The target is arsenate reductase (glutathione/glutaredoxin) from Mesangiospermae, and the binder is a nanobody; residues are numbered sequentially along each chain shown.

Target sequence: MARKGVSYVSAAQLVSLSGDPRVAIVDVRDEERSYDGHIAGSHHYASDAFAERMPDLVQATAAKETLVFHCALTKVRGPSCAQMFHDYLTEAKEESGVKNIMVLERGFNGWELSGRPVCRCKEAPCKGACS

Starting nanobody sequence: EVQLVESGGGVVQPGGSLRLSCAASGSISSDYWAAWYRQAPGKQRELVALISSRGRTFSADSVKGRFTISRVNAKDTVYLQMNSLRPEDTALYYCYMLAREVGGYEEYWGQGTLVTVSS

Structure prediction before any mutation:
């Protein structure tokens, strides 16, 4: 499946990227975030409302250069939202510093299964203090 | 297996109008967002317009004021009204949907419908 302008990263690569404050993680899961927990610092833009909220995401990530999208397994929702956001940025002529749009391989489920930390805070947005 | 079927393409003179339709070949969830893409010869595919499940729309700058996306949920049909057509609008136009189905989300693509704008 070729998705132009979108690349894939492993959980280990995401850990390395997360040290950079210009990286944002975008969680496009719907209800799962509320009961499965989430990756610390991630922004929640549920896929069922993603098209409505794309302008808000542009504003929320104005200082970011890299966005990493994920859903539960990163088979459909994550790649689709990432591709649509890439296309939206290209065609809306929004001034954006985002240079890289990525998806997390195997999604949140793979992150958790690899033993990576899961945050269960109820902050919106997550401030990244949990571990 | 559900597929999207586009129709309404053809040859039209500059300044003319066309209306593209995109319908599913079977039953799909009404909880979807949809888009039209186009690809002209020698160019990359580009987003033309999108519509959310709640009806919010976006049109690319190159077609703003001329193209309008709309939907009729009772028919699971998405339209692209194209007015004031120009030669640079010549392209293969594709329909796309992302639907929330019972078994999970599904992506649907059409095979495309050709629009040619020439005098």
């Amino acid at each position: 499946m070729a998705r132009k302008g979108v690349s894939y990263v492993s959980a280990a690569q995401l850990v390395s990227l997360s040290g950079d404050p210009r990286v944002a993680i975008v969680d496009v899961r719907d209800e799962e975030r509320s009961y499965d927990g989430h990756i610390a610092g991630s922004h929640h833009y549920a896929s069922d409302a993603f098209a409505e909220r794309m302008p808000d995401l542009v504003q929320a990530t104005a200082a970011k250069e890299t966005l990493v999208f994920h859903c539960a397994l990163t088979k459909v929702r994550g790649p689709s939202c990432a591709q649509m956001f890439h296309d939206y940025l290209t065609e809306a002529k929004e001034e954006s510093g985002v240079k890289n749009i990525m998806v997390l391989e195997r999604g949140f489920n793979g992150w958790e299964l690899s033993g990576r930390p899961v945050c269960r805070c109820k902050e919106a947005p997550c401030k990244g203090a949990c571990s | 297996e559900v597929q999207l079927v586009e129709s309404g393409g053809g040859v039209v003179q500059p300044g003319g109008s066309l209306r593209l339709s995109c319908a599913a070949s079977g039953s799909i969830s009404s909880d979807y967002w949809a888009a039209w893409y186009r690809q002209a010869p020698g160019k990359q595919r580009e987003l033309v317009a999108l519509i959310s499940s709640r009806g919010r729309t976006f049109s690319a700058d190159s077609v703003k004021g001329r193209f309008t996306i709309s939907r009729v949920n009772a028919k699971d049909t998405v339209y692209l009204q194209m007015n004031s057509l120009r030669p640079e609008d010549t392209a293969l136009y594709y329909c796309y949907m992302l639907a929330r189905e019972v078994g999970g989300y599904e992506e649907y693509w059409g095979q495309g419908t050709l629009v040619t704008v020439s005098s």

The structures and the binding outcomes described here were all computed by a structure prediction model; none was measured in a laboratory.

The first step was L98K, in CDR3. In the starting design, the incumbent at this point, L98 packed against S80 of the target, a small contact made by a greasy, medium-sized side chain. The predicted effect of the swap was strongly negative, so the starting design remained the incumbent. With lysine in place, the model no longer settled on a dependable placement of the nanobody, and no new contacts could be read. A likely reason is that lysine put a charge where a nonpolar side chain had been sitting.

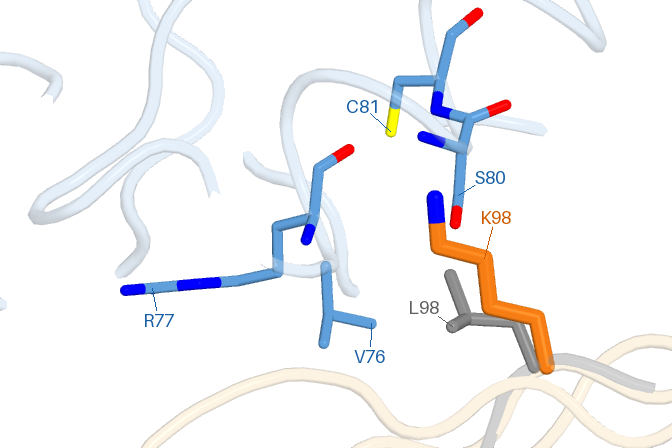
Close-up of L98K, with the variant laid onto the earlier design's pose, near target residues V76, R77, S80 and C81; the old side chain is gray, the new one orange and the target's residues blue. These views use one predicted model apiece and draw its polar contacts as dashes; the discussion ignores those that don't recur across predictions.

Next came R56K, in CDR2. The binder's R56 packed on the target's E52 and hydrogen-bonded to that residue's backbone. The swap exchanged one positively charged side chain for another. Its predicted effect was positive, and the R56K design became the incumbent. K56 kept both of the contacts that R56 had made. The one listed gain lay elsewhere: W33, in CDR1, now hydrogen-bonded to the backbone of the target's S47. That extra bond may have contributed, but the contacts at position 56 itself do not explain the improvement.

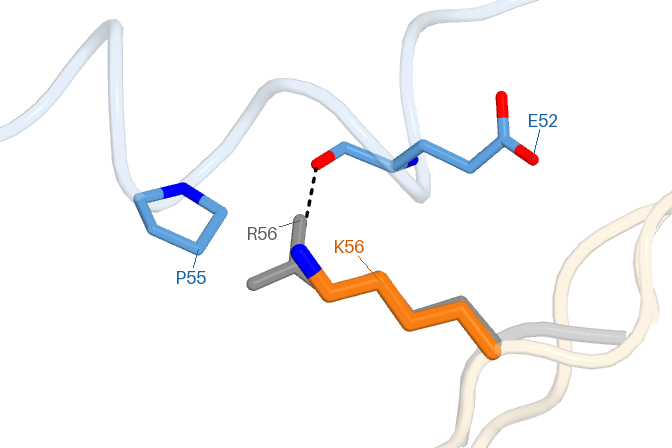
Close-up of R56K, near target residues E52 and P55.

The third step, E107T, returned to CDR3. E107 formed a salt bridge with the target's R3 and a hydrogen bond to S80, so one acidic side chain was serving two partners. Threonine is polar but uncharged, and shorter. Against the incumbent, the swap had a strongly negative predicted effect, and the R56K design was kept. The modelled placement became too uncertain to say what T107 touched. Perhaps the shorter side chain could not replace what glutamate had been doing.

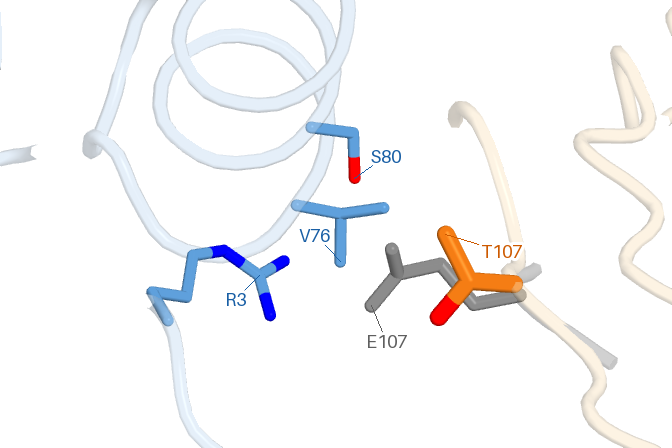
Close-up of E107T, with the variant laid onto the earlier design's pose, near target residues R3, V76 and S80.

Y105L followed, also in CDR3. Y105 hydrogen-bonded to D30 and S47 of the target and packed on D30, S47 and R77, which made it one of the busiest residues in the interface. Leucine kept some nonpolar bulk but had neither the ring nor the hydroxyl. The predicted effect was strongly negative, and the incumbent stood. Once again there was no trustworthy pose from which to read new contacts. The simplest inference is that leucine, unable to hydrogen-bond through its side chain, was a poor match for the polar residues D30 and S47.

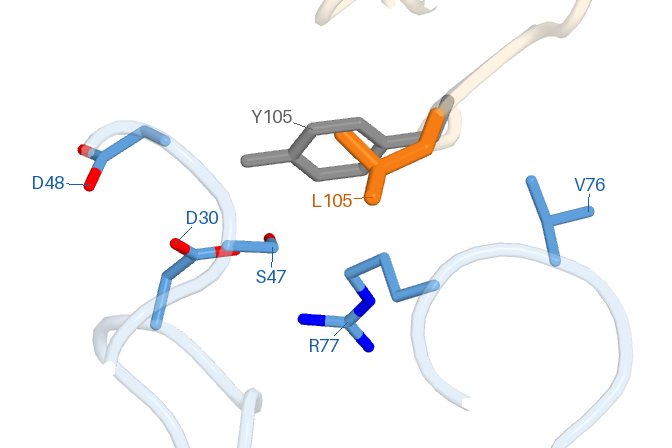
Close-up of Y105L, with the variant laid onto the earlier design's pose, near target residues D30, S47, D48, V76 and R77.

The next swap was S52K, in CDR2. The binder's S52 packed on the target's E52 and hydrogen-bonded to it. On charge alone, a lysine facing a glutamate might look attractive. The predicted effect was strongly negative, however, and the incumbent was unchanged. The model gave no reliable position for K52 against the target. Since the charges should have been compatible, size is the likelier problem: lysine is much longer than serine and may not have fitted there.

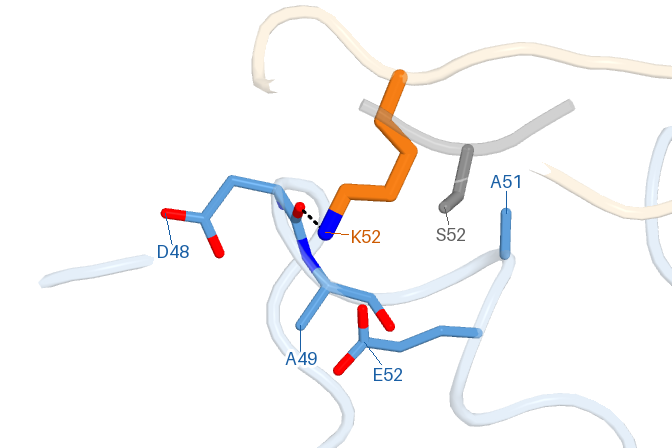
Close-up of S52K, near target residues D48, A49, A51 and E52.

F58Y then tested another CDR2 position. F58 packed on Y88, E91 and A92, which lie in a helix of the target. Tyrosine kept the aromatic ring and added a hydroxyl. For so small a chemical change the predicted effect was strikingly large, and it was strongly negative; the incumbent stayed. The model lost confidence in the whole arrangement, leaving no contacts for Y58 to compare. The added polar group may have been unwelcome in this packing, though the contacts alone cannot confirm it.

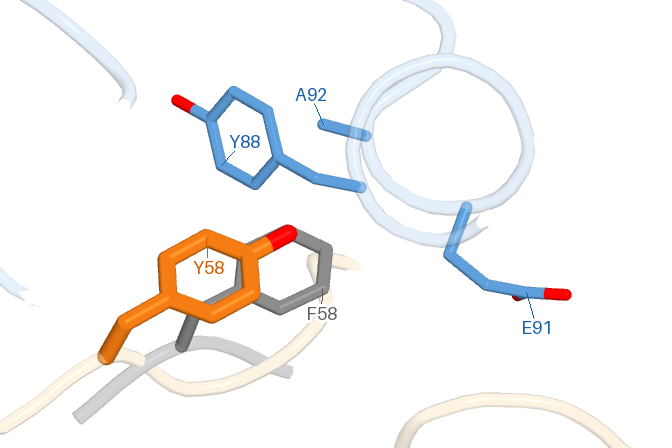
Close-up of F58Y, near target residues Y88, E91 and A92.

Step seven went back to position 105 with Y105W. In the incumbent, Y105 still hydrogen-bonded to D30 and S47 and packed on D30, S47 and R77. Tryptophan offered a larger aromatic side chain that could still form a hydrogen bond. The predicted effect was close to neutral, so the swap was not carried forward. W105 kept the hydrogen bond to D30, lost the one to S47, and packed on S47, D48 and R77. Compared with leucine at the same position, this suggests that an aromatic side chain with some polar character was tolerated here.

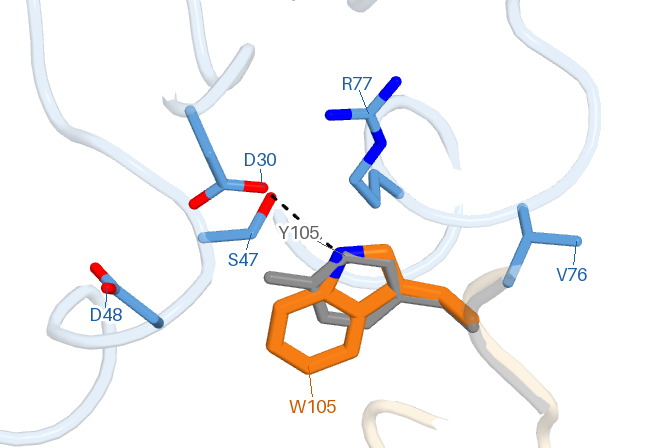
Close-up of Y105W, near target residues D30, S47, D48, V76 and R77.

The eighth step was W33Q, in CDR1. W33 packed on A51 and M84 of the target and hydrogen-bonded to the backbone of S47. Glutamine is smaller, and it is polar rather than aromatic. The predicted effect was strongly positive, and the design carrying R56K and W33Q became the new incumbent. Q33 hydrogen-bonded to the backbone of S47, F50 and A51 while still packing on A51. Nearby, S52 gained packing on A51, and Y105 exchanged its hydrogen bond to S47 for one to the backbone of D48. There were losses too, as L47 and Y96 no longer packed on M84. A reasonable inference is that a polar side chain suited this stretch of target backbone better than a large aromatic one.

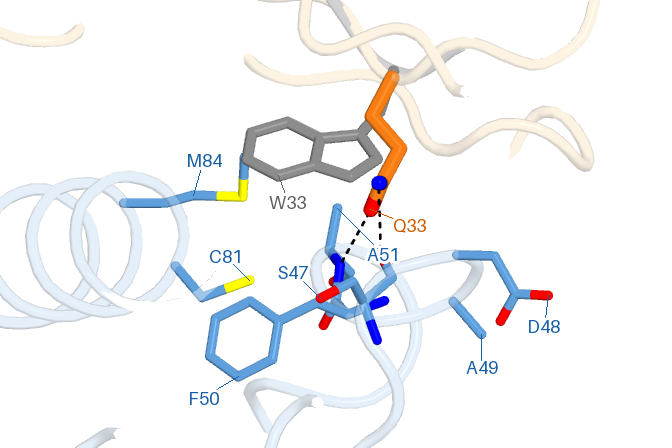
Close-up of W33Q, near target residues S47, D48, A49, F50, A51, C81 and M84.

With that incumbent in place, F58R revisited position 58. F58 was still packing on Y88, E91 and A92. Arginine brought length and a positive charge, which might have been expected to pair with E91. The predicted effect was strongly negative, and the incumbent held. No dependable pose emerged, so there was no sign of such a pairing. Taken with the tyrosine result, this hints that the position favored a purely nonpolar ring.

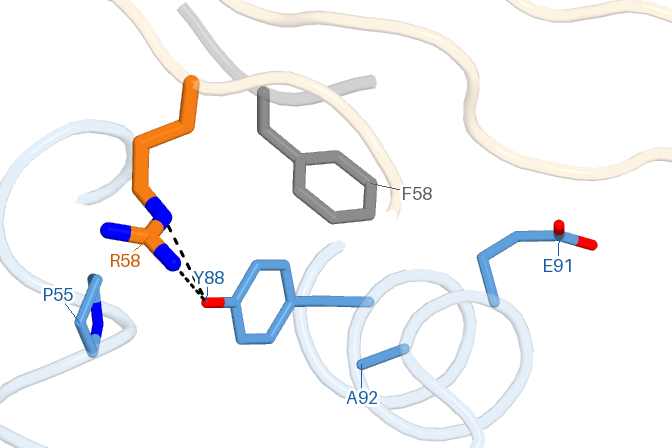
Close-up of F58R, near target residues P55, Y88, E91 and A92.

Y96I came next, in CDR3. In the incumbent, Y96 made only slight contact with S80 and M84 of the target, so it looked like a minor player. Even so, the predicted effect of the swap was strongly negative, and it was dropped. I96 packed on M1 instead. Elsewhere, S52 lost its packing on A51, Y94 its packing on M1, and R100 its packing on D30. Those scattered losses fit a shift in the interface, but the contacts do not show why losing the tyrosine should have cost so much.

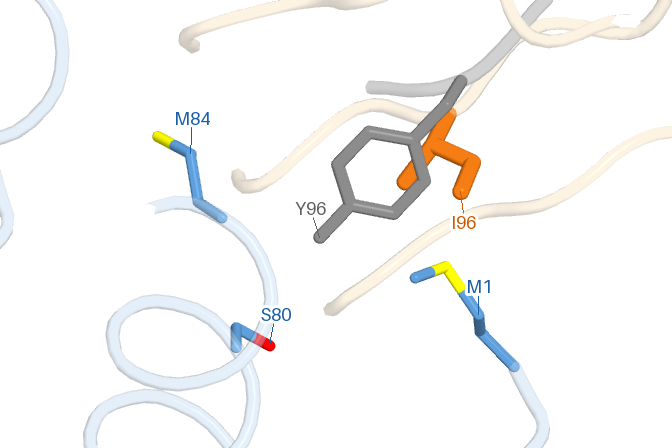
Close-up of Y96I, near target residues M1, S80 and M84.

The following step, E107N, gave position 107 a second trial. E107 again held its salt bridge with R3 and its hydrogen bond to S80. Asparagine removed the charge but kept a polar side chain. The predicted effect was roughly neutral, and the incumbent was retained. N107 kept the hydrogen bond to S80 and lost the salt bridge, while R45, Y94 and W109 stopped packing on M1. The retained hydrogen bond may have offset the lost charge, which would make the S80 contact the more important of the two. The comparison with threonine is imperfect, because that swap was made before W33Q.

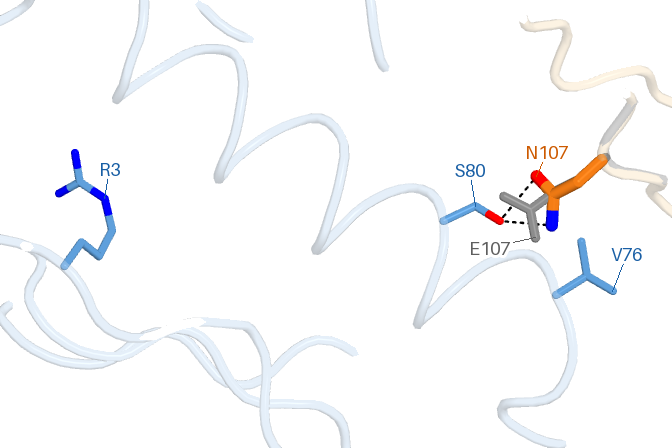
Close-up of E107N, near target residues R3, V76 and S80.

S53A, in CDR2, was the next swap. S53 lay at the margin of the interface, with only a faint contact to the target's D48. Alanine is about as small but lacks the hydroxyl. There was next to no predicted effect, and the incumbent stayed as it was. A53 made the same faint contact with D48. The serine hydroxyl therefore seemed to contribute little at this spot.

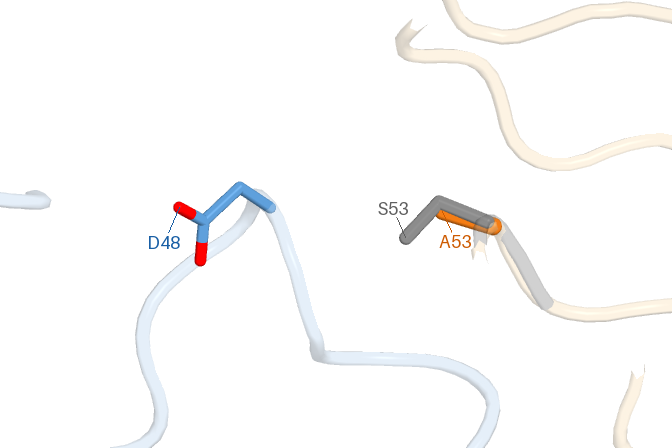
Close-up of S53A, near target residue D48.

E106M changed a CDR3 residue beside the important E107. E106 only grazed V76 of the target. Methionine replaced an acidic side chain with a nonpolar one of similar length. The predicted effect was again about neutral, and the swap was not adopted. M106 sat just as lightly against V76, so with so little contact on either side of the change, the chemistry of this side chain probably mattered little.

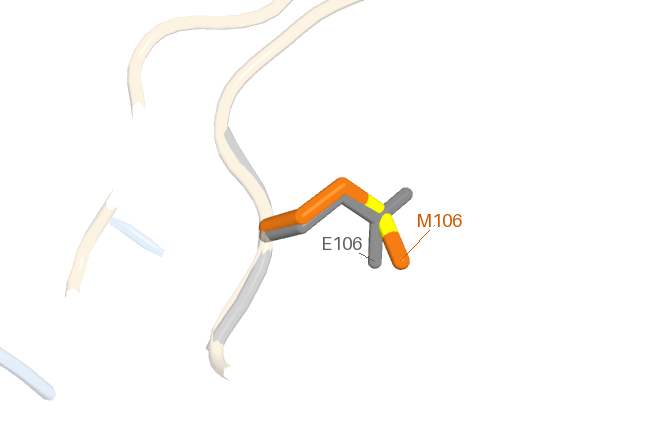
Close-up of E106M, where no target residue is close enough to be drawn.

Position 105 came up once more, this time as Y105E. In the incumbent, Y105 hydrogen-bonded to D30 and to the backbone of D48, and packed on D30, S47, V76 and R77. The predicted effect of glutamate was strongly negative, and the incumbent remained. E105 did hydrogen-bond to S47 and pack on R77, but it also lay close to D30, which carries the same negative charge. R100 gained a salt bridge with D30 and F58 gained packing on M54, while E107 lost its salt bridge with R3, and R45 and Y94 lost their packing on M1. Repulsion between E105 and D30 is a plausible cause.

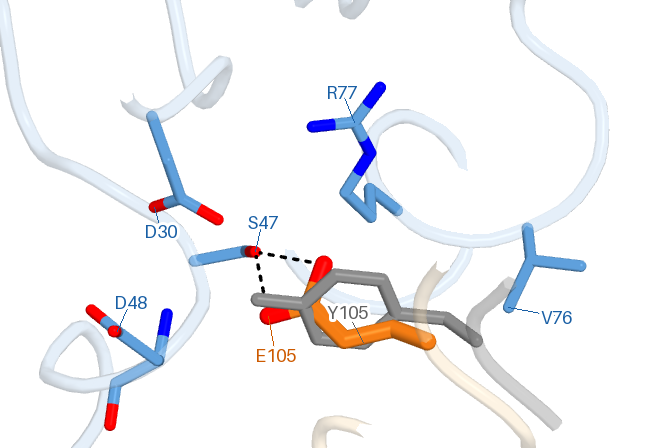
Close-up of Y105E, near target residues D30, S47, D48, V76 and R77.

L98G then returned to the position where the sequence of swaps began. L98 packed on S80; glycine has no side chain with which to do so. The predicted effect was strongly negative, and the incumbent was kept. G98 made no consistent contact with the target. Y96 gained a hydrogen bond to S80, but R54 lost its salt bridge with E52, and Y105 lost both its hydrogen bond to D30 and its packing there. The missing nonpolar bulk is the likeliest reason, since neither glycine nor lysine supplied what leucine had.

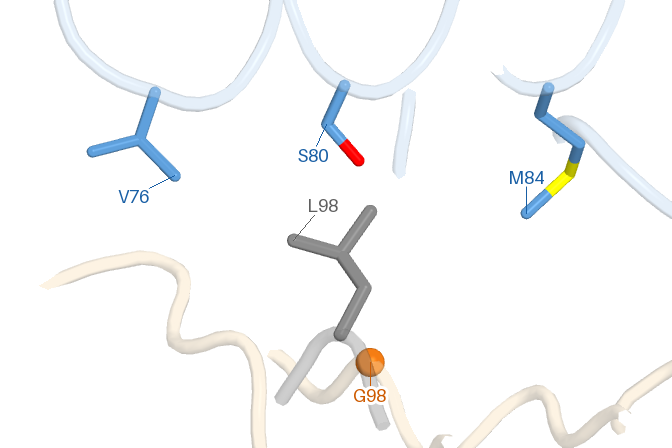
Close-up of L98G, near target residues V76, S80 and M84.

Q33E changed position 33 again. Q33 hydrogen-bonded to the backbone of S47, F50 and A51 and packed on A51. Glutamate is almost the same size as glutamine but carries a negative charge. The predicted effect was strongly negative, so the incumbent was left in place. The model offered no firm placement for E33. With size nearly constant, the added charge is the natural suspect.

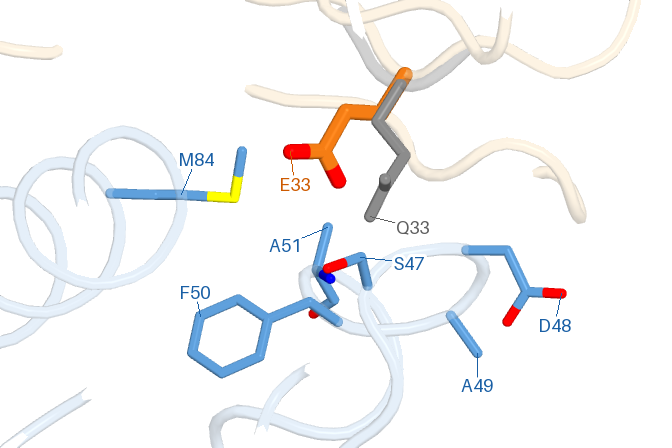
Close-up of Q33E, with the variant laid onto the earlier design's pose, near target residues S47, D48, A49, F50, A51 and M84.

The best design overall was therefore the starting nanobody with R56K/W33Q, whose predicted effect relative to the start was strongly positive.

Final nanobody sequence: EVQLVESGGGVVQPGGSLRLSCAASGSISSDYQAAWYRQAPGKQRELVALISSRGKTFSADSVKGRFTISRVNAKDTVYLQMNSLRPEDTALYYCYMLAREVGGYEEYWGQGTLVTVSS

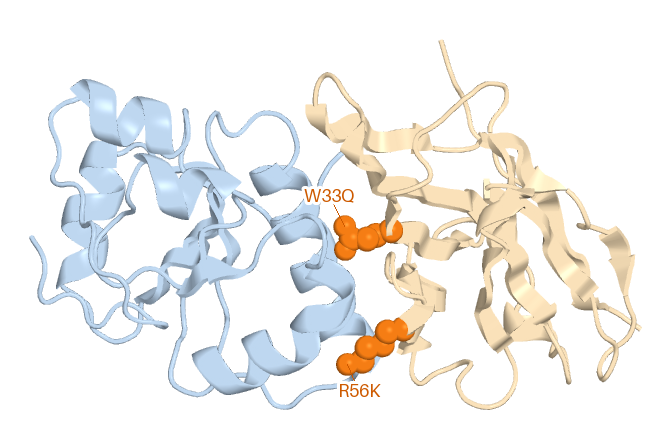
The whole final complex, with the target in pale blue, the binder in pale orange and the side chains that differ from the start shown as orange spheres.

For this target, the predictions favored a binder with a neutral, polar side chain at position 33, where glutamine could reach the backbone of S47, F50 and A51; tryptophan was less favorable and glutamate much worse. Position 58 favored phenylalanine against Y88, E91 and A92, and neither a hydroxyl nor a positive charge was tolerated. Position 98 favored leucine beside S80, rather than a charge or no side chain at all. At 105, the predictions favored an aromatic residue able to hydrogen-bond near D30, so leucine and glutamate were choices to avoid. Position 107 favored a side chain that kept the hydrogen bond to S80: glutamate or asparagine served, but threonine did not.

In CDR2, a small serine at 52 was favored over lysine, and lysine at 56 over arginine, though the reason for the latter stayed unclear. Tyrosine at 96 was worth keeping despite its slight contacts, whereas 53 and 106 appeared to leave room for change. R54, which paired with E52, and R100, which paired with E31 and D48, were never swapped; their opposite charges suited those acidic residues, but their importance remained untested.